User: I'm trying to learn what makes a nanobody suit the DUF3906 domain-containing protein from Paenibacillus. Here are the two chains, each numbered sequentially from its first residue.
Target: MEMSSVYLYRLEAATASHTLDCVVVASSEEEAFAQAEVLMDKGMMGMEWNELSIVEKKRISKGAGYVFVKKLP
Starting nanobody: EVQLQASGGGLVQAGGSLRLSCAASGRTLSGRTMAWFRQAPGKEREFVTAISWSGLFTSYTDSVKGRFTISRDNAKNTVYLEMNSLKPEDTAVYYCATFLGWSLERSRNPGDYDYWGQGTQVTVSS

Folding the sequences together gives this model.
């Protein structure tokens, strides 16, 4: 059984015209959603968000992270 | 498990106002969308409004825009629906509900909510 309760969550968010990834440190999905909304309010300047979903979760340890593959135009 | 208690309904004259409350217990509503639905006799349950955890995102059905305001007090685990300029067509049982996260599409679909309150009756007379 895991002793750690802290995870690195990846969320995906969408507007009518944009998508983004939001990464947060949280100990539950509830906290992850709450933290993501705070970051989005500060970072995205009043955009209307259609969707916010958790898509990945990792236990925090040395070397944890996410790789984002971006397709060039 | 979340337990939701809707209250504040009653009988009011057309043009009047009511304020509904939905209090949660069992656990916090952190990260959760809260919504109000309503069901009139002989009709299907319909979406009224939803609000995200921080209040940053809200949505209203067209027929209530400008008349109804959703708000939430996360310290009290409570969501409110302030209803103004009430019409006989607003007569219904009002239900609160919740799901984790936020989605405009999912917020309008009753099947996407995992916890529901019992409902509170609103009756608007002519």
How does this starting design sit on the target?

Model: The model doesn't settle on a placement for it, so no starting contact can be trusted. The places to watch are the three binding loops: CDR1 around binder Ser30, CDR2 around Ser52 to Phe57, and the long CDR3 from about Leu100 to Asp112. Everything here, poses and binding outcomes alike, is computed from modelled complexes of the two proteins; none of it is measured. The starting design is the first reference, and an edit joins the reference only if it is predicted to improve it.

User: Round one changes three neighbours in CDR2: S52R/W53L/S54Y. Is the set expected to increase affinity for the target?

Model: No; a decrease is expected, so the reference stays as it is. The set puts a large positive side chain at 52, swaps an aromatic for a smaller greasy one at 53, and adds an aromatic at 54. Neither version has a dependable pose, so the contacts don't explain the drop or single out one edit.

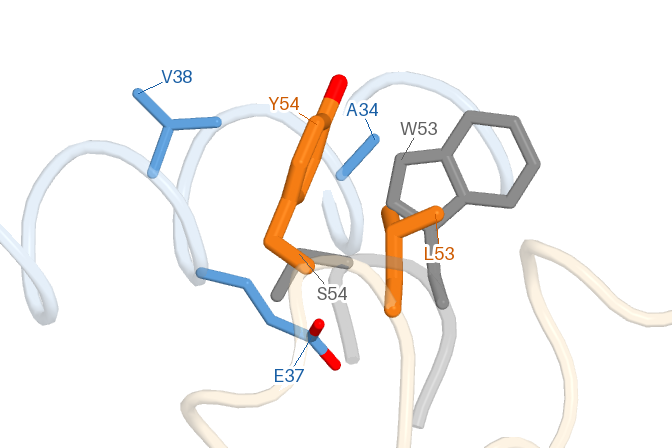
Close-up of S54Y and W53L, with old side chains gray, new ones orange, and target Ala34, Glu37 and Val38 blue. The close-ups each come from a single predicted structure, whose polar contacts are dashed; some don't hold up in repeat predictions, and the text doesn't count them.

User: Next is F57G/S103I/R106V, one edit in CDR2 and two in CDR3. Better, worse or a tie?

Model: Worse, by prediction, and the reference is unchanged. The round removes an aromatic ring at 57, a small polar group at 103 and a positive charge at 106. Again there is no reliable placement before or after, so the cause stays open.

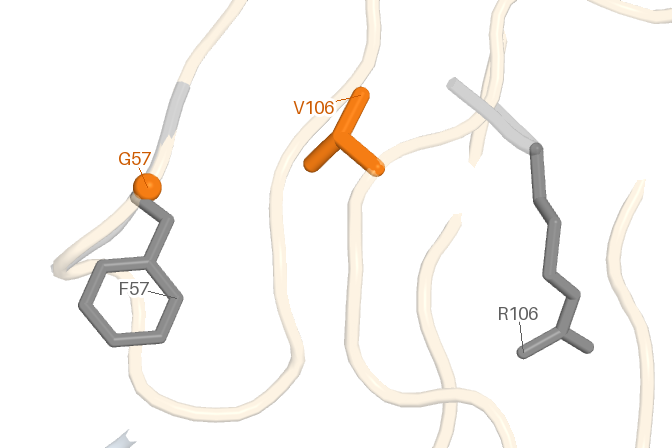
Close-up of F57G and R106V, with the old binder laid onto the new pose and no target residue near enough to draw.

User: What about S30T/S54Y/S103D, touching all three loops? Does it damage the interface?

Model: No, binding likely holds at about the same level, and the reference stays put. This variant does show contacts. Binder Thr30 packs against target Glu30, while Tyr54 packs on target Glu37, Val38 and Asp41 and its backbone hydrogen-bonds to Glu37. Binder Asp103, however, lies close to target Glu51, and two negative charges repel. That repulsion may offset the new packing, though the edits weren't separated.

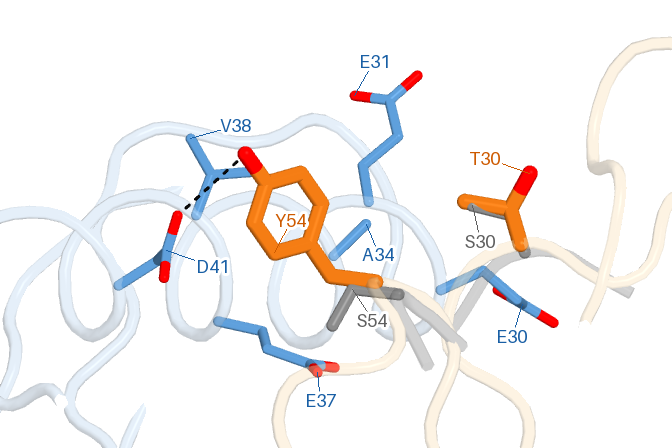
Close-up of S54Y and S30T beside target Glu30, Glu31, Ala34, Glu37, Val38 and Asp41.

User: Now a single edit at the start of CDR3, L100E. Which direction does predicted binding move?

Model: Downward, so Leu100 stays in the reference. The edit replaces a greasy side chain with a negatively charged one. No contact is dependable on either side of the change, but the last round placed the binder near several target acids, and another acid may be unwelcome there.

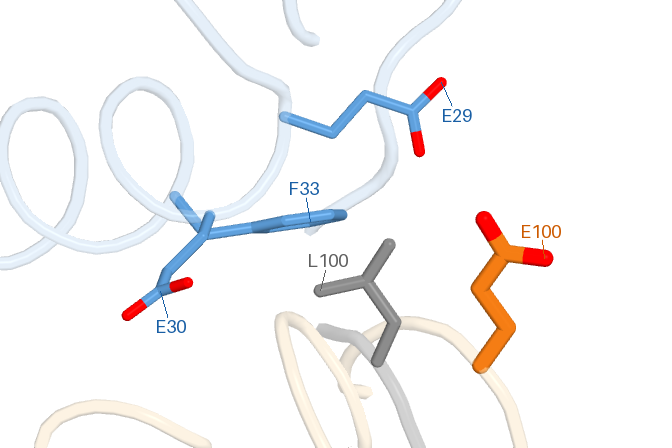
Close-up of L100E with target Glu29, Glu30 and Phe33.

User: Back to CDR1 with S30L alone. Is an increase in affinity expected?

Model: Yes, an increase is expected, and S30L joins the reference. Ser30 had no dependable contact; Leu30 packs against target Glu30, Glu31 and Ala34 on a helix. A plausible reason is that leucine offers more nonpolar surface, which can cover Ala34 and the carbon chains of the two glutamates.

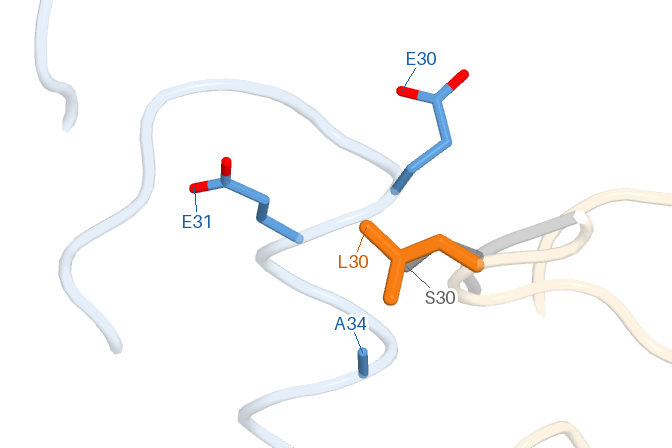
Close-up of S30L against target Glu30, Glu31 and Ala34.

User: With Leu30 in place, the next round is L104R/D112G, both in CDR3. How would you tag it?

Model: Better, by prediction, and both edits are carried forward. In the reference, Leu104 packs on target Asn50 and pairs with it backbone to backbone. Arg104 keeps both contacts and adds a salt bridge with target Glu48, a side-chain hydrogen bond to the backbone of Trp49 and another hydrogen bond to Asn50. Opposite charges probably help here. Residue 112 has no steady target contact in either form, but the edits came together, so Arg104 can't claim all the gain.

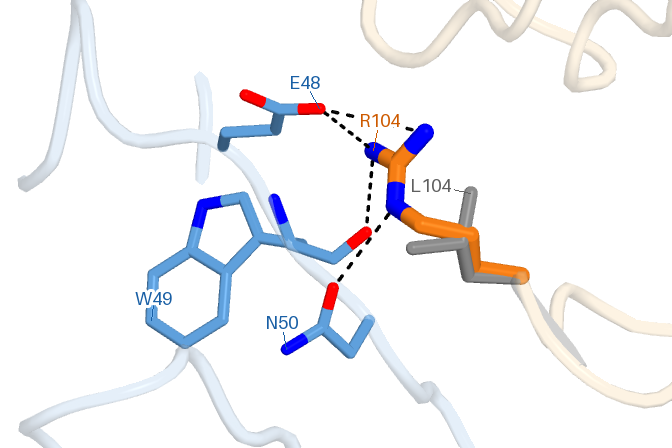
Close-up of L104R with target Glu48, Trp49 and Asn50.

User: P110V sits further along CDR3. Would it harm the interface?

Model: No, binding likely holds; it is about a tie, and Pro110 stays. Neither proline nor valine makes a steady contact with the target, which fits a change that hardly registers.

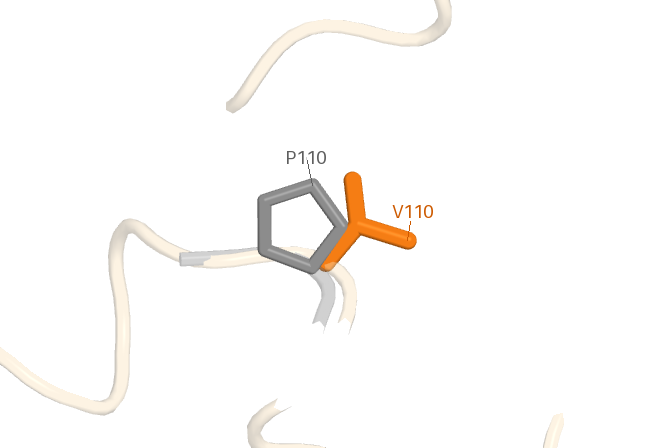
Close-up of P110V, with no target residue near enough to draw.

User: Then G31V/L100F, enlarging one residue in CDR1 and one in CDR3. Which way does binding go?

Model: Sharply downward in the prediction, so neither edit is kept. In the reference, binder Gly31 lies lightly against target Glu30, Phe33 and Ala34, and Leu100 packs on Glu30 and Phe33. The variant loses its dependable pose altogether. Both new side chains are bulkier, and there may be too little room for them against this helix, but the pair doesn't show which one matters more.

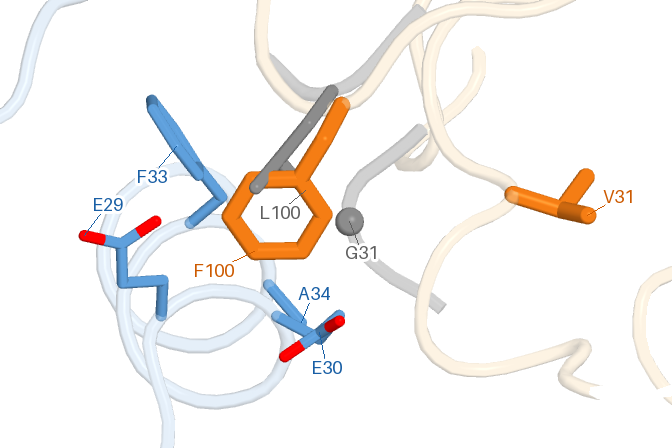
Close-up of L100F and G31V, with the variant laid onto the earlier design's pose near target Glu29, Glu30, Phe33 and Ala34.

User: In CDR2, is S54D expected to raise affinity?

Model: No; a large decrease is expected, and Ser54 stays. Ser54 packs on target Glu37 and hydrogen-bonds to it through both its side chain and its backbone. With Asp54 the placement is no longer dependable. Setting a negative charge beside Glu37 likely brings repulsion where there was a hydrogen bond.

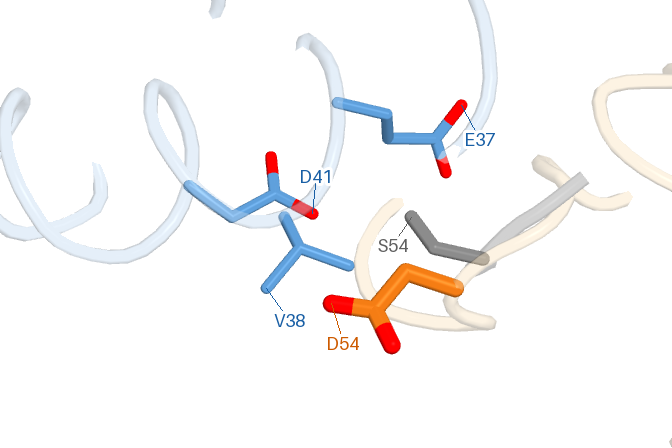
Close-up of S54D with target Glu37, Val38 and Asp41.

User: And S103I on its own: better, worse or a tie?

Model: Much worse, by prediction, so the reference keeps Ser103. That serine hydrogen-bonds to target Glu51. Isoleucine's side chain can't form a hydrogen bond, and losing that polar partner is a likely reason the modelled pose falls apart.

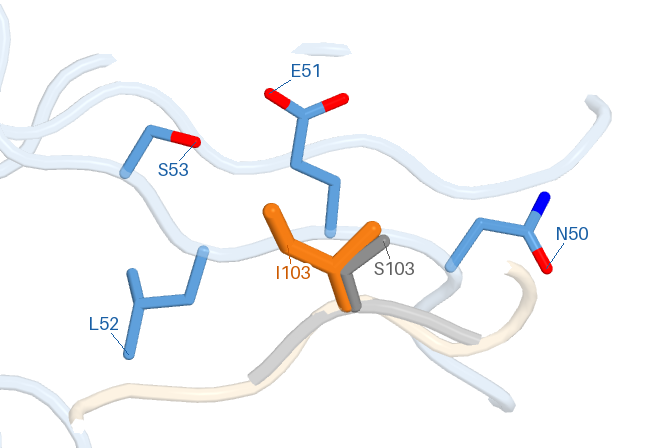
Close-up of S103I with target Asn50, Glu51, Leu52 and Ser53.

User: Consider S52L/L56I/S103T, two edits in CDR2 and one in CDR3. Is the interface damaged?

Model: Yes, binding likely suffers badly, and none of the three is kept. In the reference, Ser52 hydrogen-bonds to target Glu37, Leu56 packs on Met40 and Asp41, and Ser103 hydrogen-bonds to Glu51. None of these contacts survives in a dependable pose. A larger, greasy Leu52 may sit poorly beside charged Glu37, but the other two edits could share the blame.

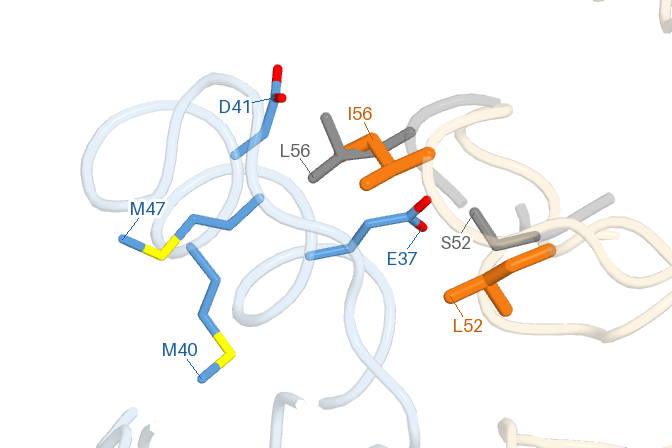
Close-up of L56I and S52L with target Glu37, Met40, Asp41 and Met47.

User: S103D/R104T changes adjacent residues in CDR3. Which direction?

Model: Far downward, as predicted, and the reference holds. Asp103 would replace the serine that hydrogen-bonds to target Glu51, and Thr104 would replace the arginine that reaches Glu48, Trp49 and Asn50. The pair adds a negative charge and removes a positive one near target acids, which probably hurts; the two effects can't be told apart.

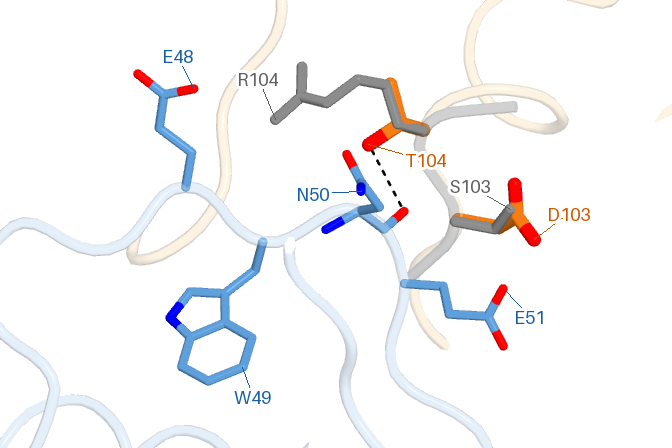
Close-up of R104T and S103D with target Glu48, Trp49, Asn50 and Glu51.

User: Now S52G/W53Y/L56G, all in CDR2. Is an increase expected?

Model: Yes, an increase is expected, and all three edits join the reference. Gly52 gives up the hydrogen bond to target Glu37 and only grazes it. Tyr53 keeps what Trp53 had, packing on Ala34 and a backbone hydrogen bond to Glu37. Gly56 trades packing on Met40 and Asp41 for a backbone hydrogen bond to Asp41. Nearby, Ser54 shifts its side-chain hydrogen bond from Glu37 to Asp41, and binder Trp102 gains packing on target Trp49. Smaller side chains may let the loop settle better, though no single edit earns the credit.

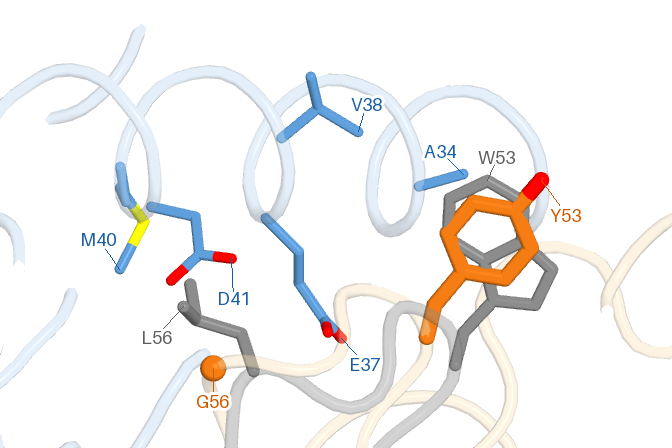
Close-up of W53Y and L56G with target Ala34, Glu37, Val38, Met40 and Asp41.

User: Against that updated reference, how would you tag L30H/G101R?

Model: Much worse, by prediction, so Leu30 and Gly101 remain. Leu30 packs on target Glu30, Glu31 and Ala34, while Gly101 lightly meets Phe33 and Glu37. The variant has no dependable pose. Histidine is more polar than leucine and arginine far larger than glycine; either change could disturb this close-packed area, and the round doesn't separate them.

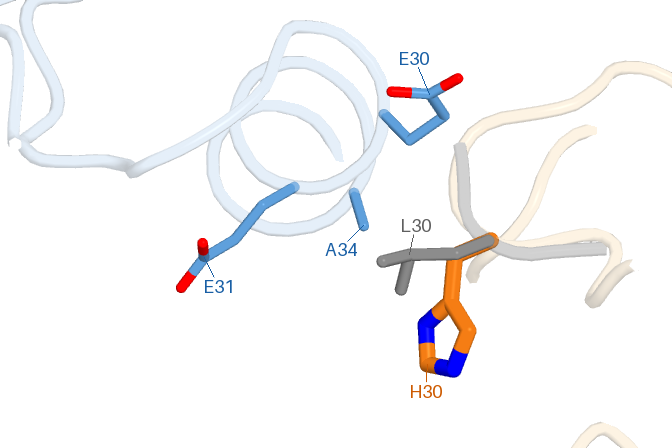
Close-up of L30H, with the variant laid onto the earlier design's pose near target Glu30, Glu31 and Ala34.

User: Does G55Q, in CDR2, damage the interface?

Model: No, it likely benefits binding, and Gln55 is carried forward. Its own contact hardly changes: glycine and glutamine both just graze target Asp41. The visible difference is next door, where binder Tyr53 now also packs on target Val38. That may contribute, but the contacts explain this gain only in part.

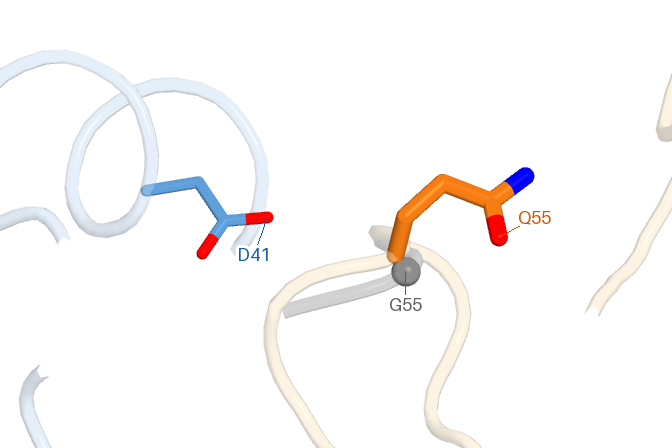
Close-up of G55Q with target Asp41.

User: What about G31A/S54R, in CDR1 and CDR2? Which way does binding move?

Model: Steeply downward in the prediction, and both edits are dropped. Gly31 lightly touches target Glu30, Phe33 and Ala34; Ser54 packs on Glu37 and Asp41, hydrogen-bonds to Asp41, and bonds to Glu37 through its backbone. Arginine's positive charge might seem suited to those acids, yet the dependable pose is lost. Opposite charge alone evidently doesn't secure the modelled fit, and the contacts don't show which edit does the harm.

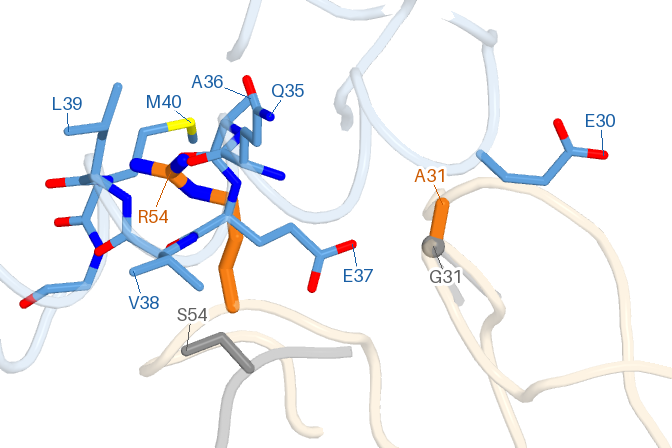
Close-up of S54R and G31A, with the variant laid onto the earlier design's pose near target Glu30, Glu37, Val38 and Asp41.

User: And S107A, in CDR3: is it expected to increase affinity?

Model: No; no change is expected, and Ser107 stays. Neither serine nor alanine has a steady contact with the target, so losing one small polar group there has little visible to disturb.

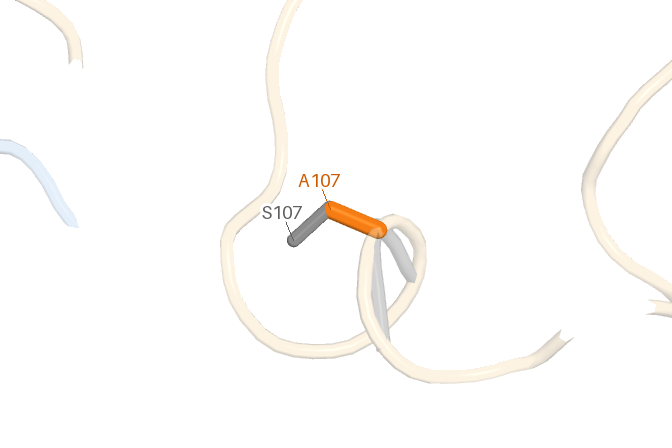
Close-up of S107A, with no target residue near enough to draw.

User: So which design comes out best, and what has it gained?

Model: The best is the reference as it stood after G55Q. It carries S30L, S52G, W53Y, G55Q, L56G, L104R and D112G, and it is predicted to bind far better than the start, through an interface modelled with moderate confidence.
Final nanobody: EVQLQASGGGLVQAGGSLRLSCAASGRTLLGRTMAWFRQAPGKEREFVTAIGYSQGFTSYTDSVKGRFTISRDNAKNTVYLEMNSLKPEDTAVYYCATFLGWSRERSRNPGGYDYWGQGTQVTVSS

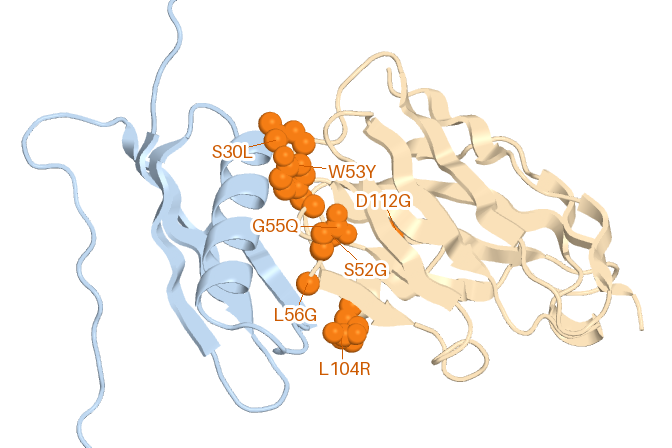
The whole final complex, target pale blue and binder pale orange, with the side chains that differ from the start as orange spheres.

User: What does this target want from a binder, then?

Model: The predictions favor a binder that covers the acidic helical face from target Glu30 to Asp41 and also meets the stretch from Trp49 to Leu52. At 30, they favor a greasy leucine. Leu100 packs on Glu30 and Phe33; an acid there is predicted to hurt, and phenylalanine fared badly alongside G31V. Keep Gly31 small, since both rounds that enlarged it failed, though never alone.

In CDR2, Tyr53 supplies aromatic packing on Ala34 and Val38, small Ser54 hydrogen-bonds to Asp41, and Gly56 bonds through its backbone. Phe57 packs on Glu37, Met40, Asp41 and Trp49, so an aromatic looks worth keeping. Glycine at 52 was favored only as part of a set.

In CDR3, Trp102 packs on Trp49 and Glu51, and Ser103 hydrogen-bonds to Glu51; isoleucine at 103 is clearly disfavored. Arg104 hydrogen-bonds to Asn50 and to the backbone of Trp49, although its salt bridge with Glu48 no longer appears in the final model. Above all, avoid new acids facing the target's own, most clearly at 54, and don't count on a positive charge to fit everywhere. Positions 107 and 110 seem tolerant of the changes tried. Whether any of these designs really binds remains unknown.